Antibody Fv variants against a small auxin up regulated protein

The target is a small auxin up regulated protein from fabids: MEAVRKGYVPVLVGKEGNMMEKIWVSIKVIQHPSIVELLDQSAKEFGYQRQGLLRIMYDPDNFKALIREASKNCI

The starting Fv, numbered sequentially along each chain (H: heavy, L: light; target residues take no prefix): VH: EVQLVESGGGLVQPGGSLRLSCAASGFTFSDHYMNWVRQAPGKGLEWVSWINTGGNKTYYADSVKGRFTISRDNAKNSLSLQMNSLRDEDTAVYYCARAEILGDYETIDVWGQGTTVTVSS VL: DIQMTQSPSSVSASVGDRVTITCRASQGIKNRLAWYQQKPGKAPKFLIYAASSLHSGVPSRFSGSGSGTDFTLTISSLQPEDFATYYCLQLKKFPLTFGGGTKVEIK

Predicted starting complex, target first:
């Protein structure tokens, strides 16, 4: 079992050919349309896993930038 | 107690096939990426293959691509390596190895005892 | 592919000695490096993750440092049970690659 952070979900992120990195994403930010679209694309490409962490094929540094930008739009 | 137990090693002729198995216990197998790593006699460690939790994404070392197939059965807590078209250079101890996220990164944290494959004419 | 160059290939040392082992990556791998200990006939034992984080139960005489391309494993005061071969592993991109190993032998 992984450690739990209140108000956050862990996401495993890694581009093709790379090992995965765990990135914590706030529940508010994960609902941002850009993040939702990326998660949906990853689920369609790799199939839905009913258990375990969310996983996306994406550059971790670019994902962190996306999260930071999405956070600017939170109330 | 976390355990990985490999089996299925043996003596095989060049061009032959062999299937290795790894029985996992003491953890939620379906939550972990898995690896095979091998070590030729008197040599260092060589990574062979990796598989994700669902079994639908895999990577291979170039030396085994097209000949080896990694697979998993999460209902049986087992990892497999099908080895075809075996060569003398495939002679090694084969280790089943668990991936774990430690800190923010995936690493290999648990190893089985290994099973020996000998390819000899 | 990322090549890992490990040095020295062997070192003769006495109990109580300070031993330093290095790994160099052919490309930057941030801190995505682990260290393993292996005794003859045994599976590798996990020592260090993320270049410098000690795995649970590993004696504090072991330490790791470095980031980017240059990494070091140090044993501050060698004990009899530390005579083994040590491997680094890069964990940034596939194929995963080990260093060639460093054998620590009794002098």
């Amino acid at each position: 079992m992984e450690a739990v952070r209140k108000g956050y979900v862990p996401v495993l992120v890694g581009k093709e050919g790379n090992m995965m990195e765990k990135i914590w994403v706030s529940i508010k930010v994960i609902q941002h349309p850009s993040i939702v679209e990326l998660l949906d694309q990853s689920a369609k490409e790799f199939g839905y896993q009913r258990q375990g962490l969310l996983r996306i094929m994406y550059d971790p540094d670019n994902f962190k930038a996306l999260i930071r930008e999405a956070s600017k739009n939170c109330i | 107690e976390v355990q990985l137990v490999e089996s299925g090693g043996g003596l095989v002729q060049p061009g032959g096939s062999l299937r290795l198995s790894c029985a996992a216990s003491g953890f939620t197998f379906s939550d972990h990426y898995m690896n095979w790593v091998r070590q030729a006699p008197g040599k260092g460690l060589e990574w062979v293959s990796w598989i994700n939790t669902g079994g639908n994404k895999t990577y291979y070392a170039d030396s085994v691509k097209g000949r080896f197939t990694i697979s998993r059965d999460n209902a049986k807590n087992s990892l497999s390596l099908q080895m075809n078209s075996l060569r003398d250079e495939d002679t090694a101890v084969y280790y089943c190895a668990r991936a774990e996220i430690l800190g923010d990164y995936e690493t290999i944290d648990v190893w089985g005892q290994g099973t020996t494959v000998t390819v000899s004419s | 592919d990322i090549q890992m160059t490990q040095s020295p290939s062997s070192v003769s040392a006495s109990v109580g000695d300070r031993v330093t082992i290095t790994c160099r990556a052919s490309q930057g791998i941030k801190n995505r490096l682990a260290w393993y200990q292996q005794k003859p006939g045994k599976a590798p034992k996990f020592l260090i993750y993320a270049a410098s984080s000690l795995h649970s139960g590993v004696p504090s005489r072991f330490s790791g440092s470095g980031s980017g391309t240059d990494f070091t494993l140090t044993i501050s005061s060698l004990q009899p049970e530390d005579f083994a071969t040590y491997y680094c592993l890069q964990l940034k991109k596939f194929p995963l690659t080990f260093g060639g190993g460093t054998k620590v032998e009794i002098k």

All structures and binding effects here are computed rather than measured, and they may be mistaken.

1. H:Y59R with L:K93H makes the modelled interaction much weaker than in the starting design, which remains the baseline. H:Y59, in CDR-H2, lies against target E16 and G17, hydrogen bonding to the former and to the backbone of the latter. L:K93, in CDR-L3, rests on neighboring N18. Both changes therefore affect the same target loop, but the variant has no reliable bound structure, and their effects cannot be separated.

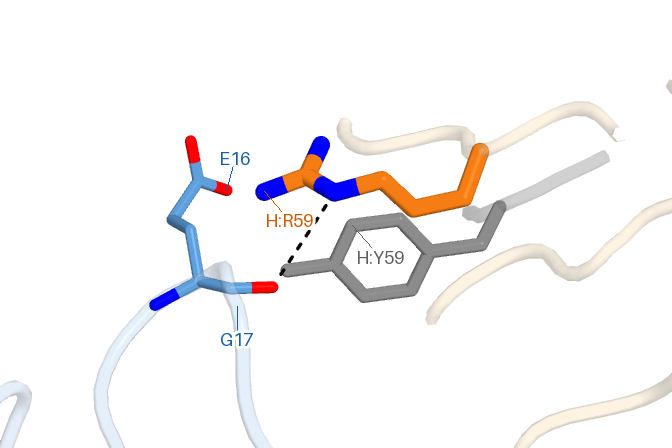
H:Y59R beside target E16 and G17, with the old side chain gray, the new one orange and target residues blue. Each close-up shows one of several predicted models, with close polar atoms joined by dashes; a bond that most other predictions lack is treated as absent in the text.

2. H:S30T with H:G54A leaves the prediction about level, and neither change is kept. The original residues, in CDR-H1 and CDR-H2, make no lasting contact with the target. The threonine only grazes Q51 and the alanine finds no steady partner, so the added methyl groups appear to have little to act on.

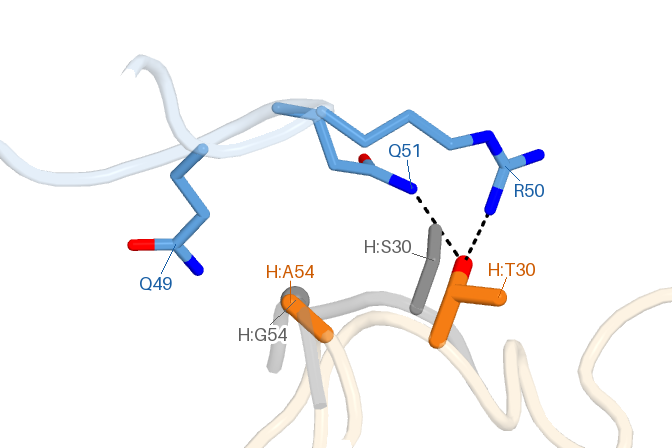
H:S30T and H:G54A with target Q49, R50 and Q51.

3. H:T53E with H:Y59N comes out behind in the prediction. H:T53, in CDR-H2, only brushes Q49 and R55. A glutamate might pair with that arginine, but the model cannot place this variant with confidence. Asparagine lacks the reach and ring of H:Y59, a plausible cost at E16 and G17, although either change could be responsible.

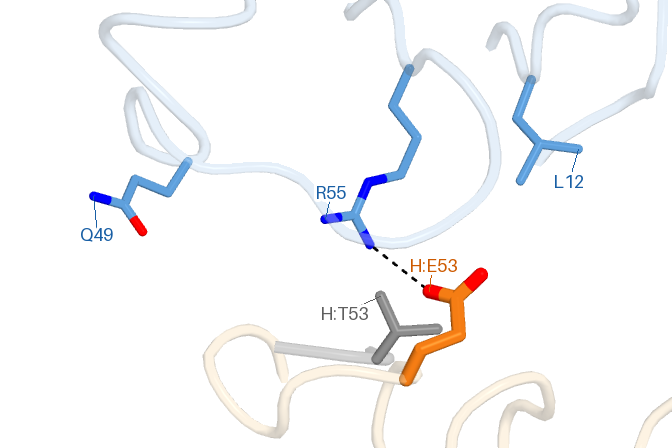
H:T53E with target L12, Q49 and R55.

4. H:Y59K alone is far less likely to bind, by the model. A positive charge near E16 might seem complementary, yet no dependable complex emerges. This single change suggests that the site needs the tyrosine's flat surface and hydrogen bonding more than an opposite charge.

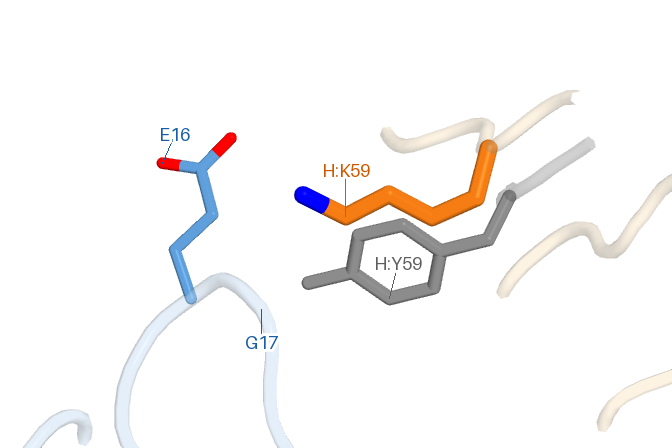
H:Y59K beside target E16 and G17.

5. L:F94D is computed to be strongly unfavorable. In the baseline, this CDR-L3 residue forms a backbone hydrogen bond with G17 and packs along G17, N18 and M19. The variant's placement is uncertain, but a short, charged aspartate probably cannot cover that surface and would be costly to shield from water.

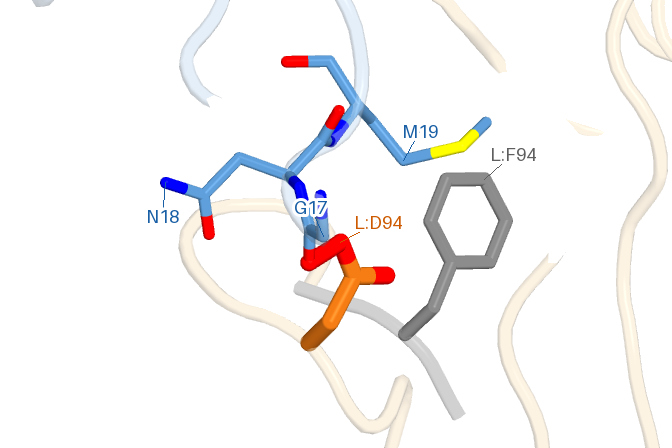
L:F94D beside target G17, N18 and M19.

6. With H:Y59H and H:D104M, the design falls far behind in the prediction. No trustworthy arrangement is found for it. H:D104, in CDR-H3, bonds backbone to backbone with K22, which methionine could in principle also do. Given design 4, losing the tyrosine is a likely cause, though the methionine may contribute.

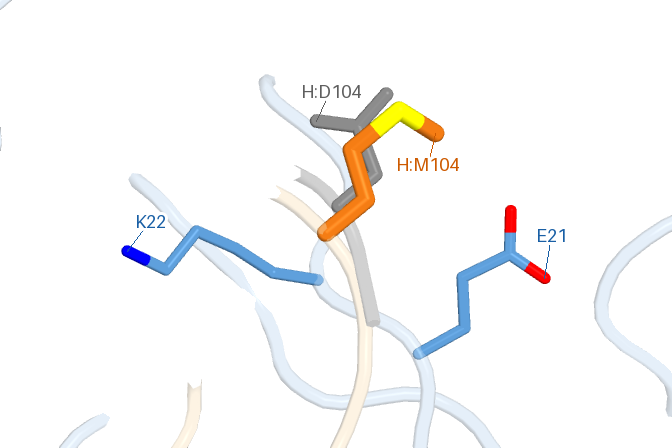
H:D104M near target E21 and K22.

7. H:S30N makes no appreciable difference to the modelled interaction, so the starting design is still the baseline. Where serine has no steady contact, asparagine lightly touches Q49, and H:T53 gains a hydrogen bond to that same residue. Polar contacts at the rim may do little more than replace bonds to water.

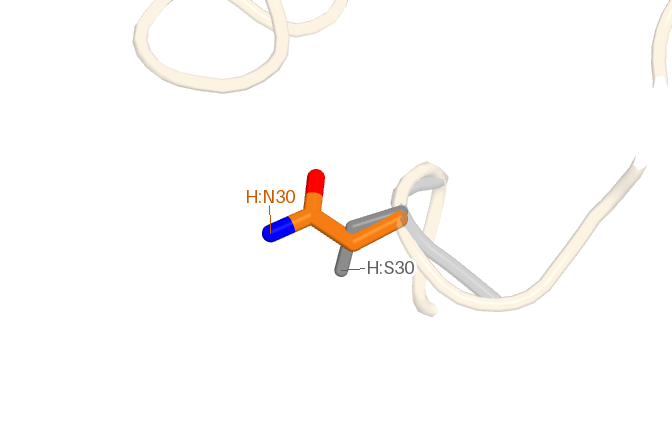
H:S30N, with the old binder laid onto the new pose and no target residue close enough to draw.

8. H:S30D with L:F94L greatly weakens the modelled interaction. The resulting complex is too uncertain to read contacts from. Since H:S30 has no steady partner and tolerates threonine and asparagine, suspicion falls on the loss of the ring against G17, N18 and M19. The added negative charge is not tested separately, however.

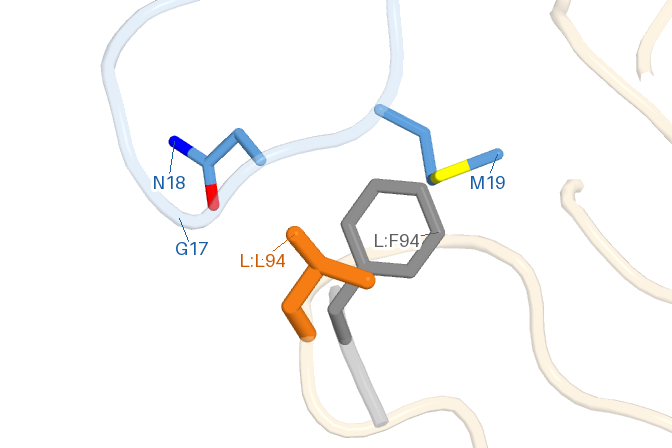
L:F94L beside target G17, N18 and M19.

9. H:T53N with H:A99T comes out ahead in the prediction and becomes the baseline. H:N53 skims Q49 and R55 just as threonine does, while H:T99 in CDR-H3 adds a faint touch on M19. The clearer shifts are elsewhere: H:N56 settles against F46, and packing on M20 passes from H:Y33 to H:E106. The benefit may thus be indirect, and neither change can claim it alone.

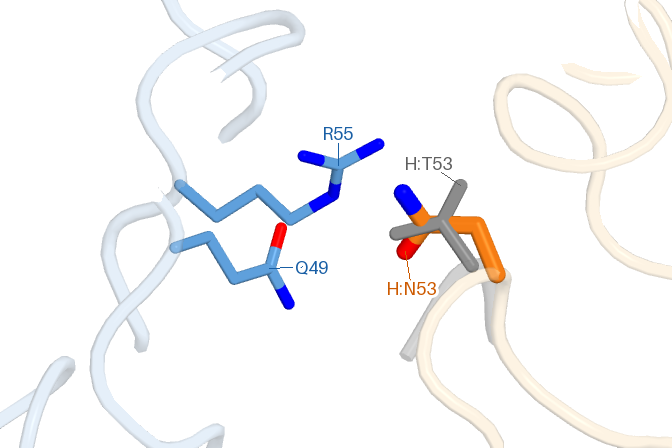
H:T53N near target Q49 and R55.

10. L:F94V is less likely to bind than the new baseline, by the model. Valine keeps the backbone hydrogen bond and packing at G17 but no longer covers N18 or M19. H:N56 also loses its packing against F46, and L:K30 comes close to the like-charged K64. Hydrophobic character alone seems insufficient here without the breadth of the ring.

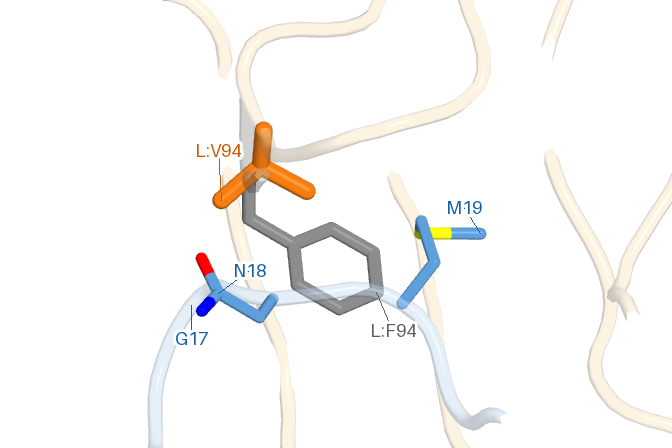
L:F94V beside target G17, N18 and M19.

11. The modelled interaction gets stronger with H:I101V and L:N31K, and both are carried forward. The smaller valine in CDR-H3 preserves packing against L12 and K22, while neither L:N31 nor L:K31, in CDR-L1, steadily contacts the target. H:E106 gains a backbone hydrogen bond with M20, and L:R32 a salt bridge with E21. These may outweigh their lost packing on M19, the loss of H:N56 packing on F46, and the approach of L:K30 to K64. The contacts do not reveal which change drives the shift.

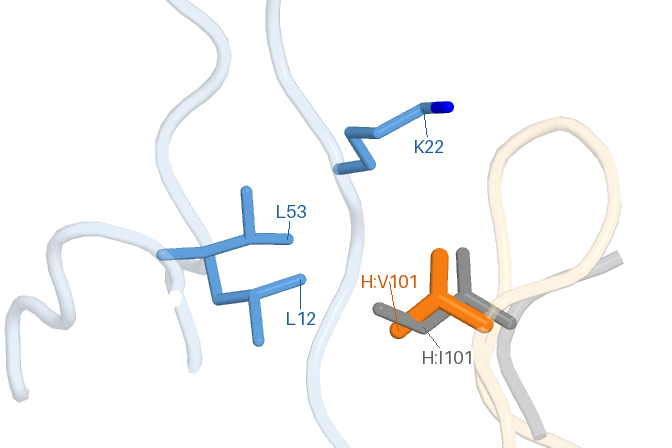
H:I101V with target L12, K22 and L53.

12. H:N53T with H:Y105L is computed to be roughly neutral, and the baseline stands. Threonine gives up the hydrogen bond that H:N53 now makes to Q49, leaving only glancing contact with Q49 and R55. Leucine in CDR-H3 lies against E21 as tyrosine does. Meanwhile H:D104 gains packing and a salt bridge with K22, and L:K30 is no longer close to K64, so gains and losses may cancel.

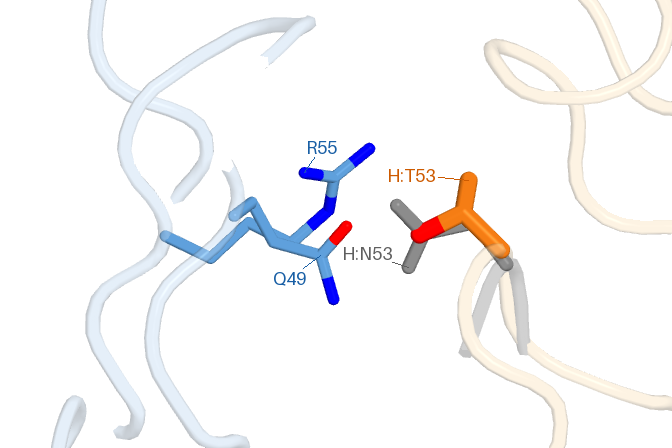
H:N53T near target Q49 and R55.

13. H:E106Q puts the design behind in the prediction. This CDR-H3 residue still packs against M20 and hydrogen bonds to its backbone, but the bond between their two main chains disappears. Glutamine is similar in size but neutral, which suggests that the carboxylate helps hold the loop in register.

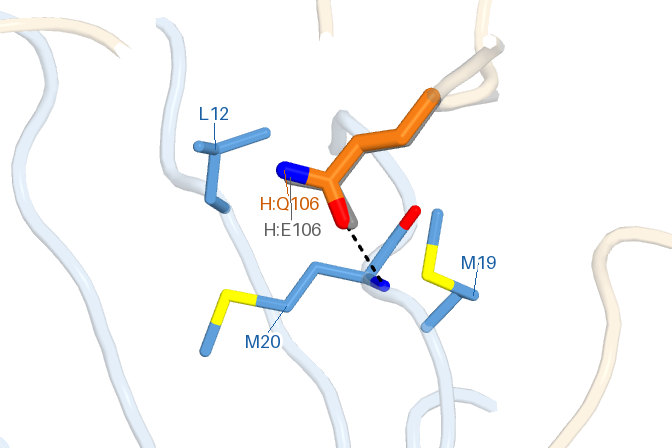
H:E106Q with target L12, M19 and M20.

14. H:Y33D is computed to be favorable and joins the baseline. The CDR-H1 tyrosine leans on R55 and hydrogen bonds to it, whereas aspartate forms a salt bridge. New hydrogen bonds also link H:D31 to the G52 backbone, and H:N53 to R55 and the Q51 backbone. The short acid probably both matches the arginine's charge and lets neighboring residues approach.

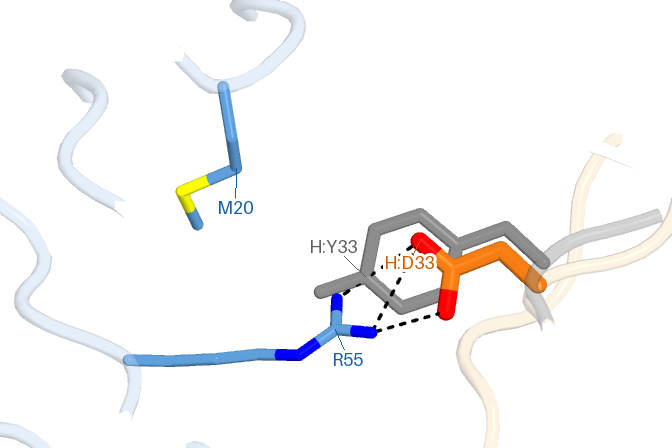
H:Y33D with target M20 and R55.

15. H:Y105F with L:R32F weakens the modelled interaction and is not kept. H:F105 retains the packing against E21. L:F32, in CDR-L1, spreads over M19, M20 and E21 but forfeits the arginine's salt bridge to E21 and hydrogen bond to the M19 backbone. Although H:E106 gains packing on M19, hydrogen bonds from H:N53 to R55 and from H:N56 to the F46 backbone vanish, as does L:K93 packing on N18. Losing the arginine is the likelier cause, though it is not isolated.

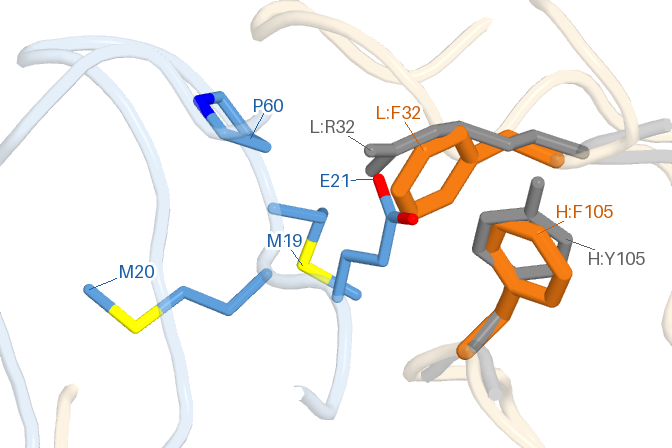
L:R32F and H:Y105F with target M19, M20, E21 and P60.

Design 14 is the best overall and comes out far ahead of the start in the prediction. It carries H:Y33D, H:T53N, H:A99T, H:I101V and L:N31K, and its interface is modelled with confidence.

Its sequence is: VH: EVQLVESGGGLVQPGGSLRLSCAASGFTFSDHDMNWVRQAPGKGLEWVSWINNGGNKTYYADSVKGRFTISRDNAKNSLSLQMNSLRDEDTAVYYCARTEVLGDYETIDVWGQGTTVTVSS VL: DIQMTQSPSSVSASVGDRVTITCRASQGIKKRLAWYQQKPGKAPKFLIYAASSLHSGVPSRFSGSGSGTDFTLTISSLQPEDFATYYCLQLKKFPLTFGGGTKVEIK

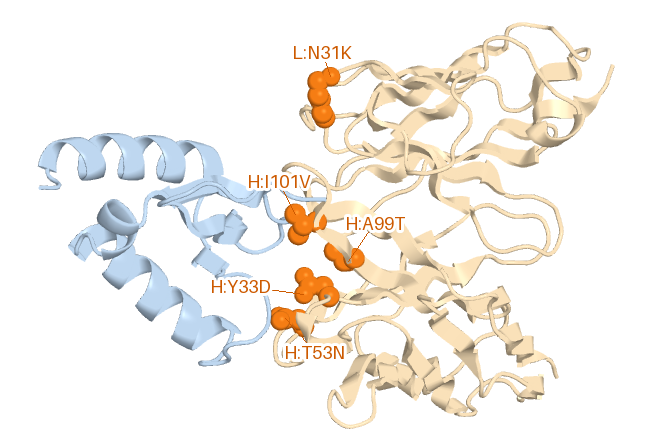
The whole final complex, with the target pale blue, the binder pale orange and side chains that differ from the start as orange spheres.

The predictions favor a binder that follows the target from E16 to K22, combining backbone hydrogen bonds with the aromatic side chains of H:Y59 and L:F94. They also favor a short acid, H:D33, opposite R55, a glutamate, H:E106, at M20, and probably a positive side chain, L:R32, opposite E21. H:N53 with H:T99, and H:V101 with L:K31, are supported only as pairs. Small polar replacements for H:S30 make little difference, and H:Y105 may not need its ring. By the model, the changes to avoid are replacing H:Y59 or L:F94 with charged or smaller residues, neutralizing H:E106 and, less certainly, trading the polar bonds of L:R32 for nonpolar packing.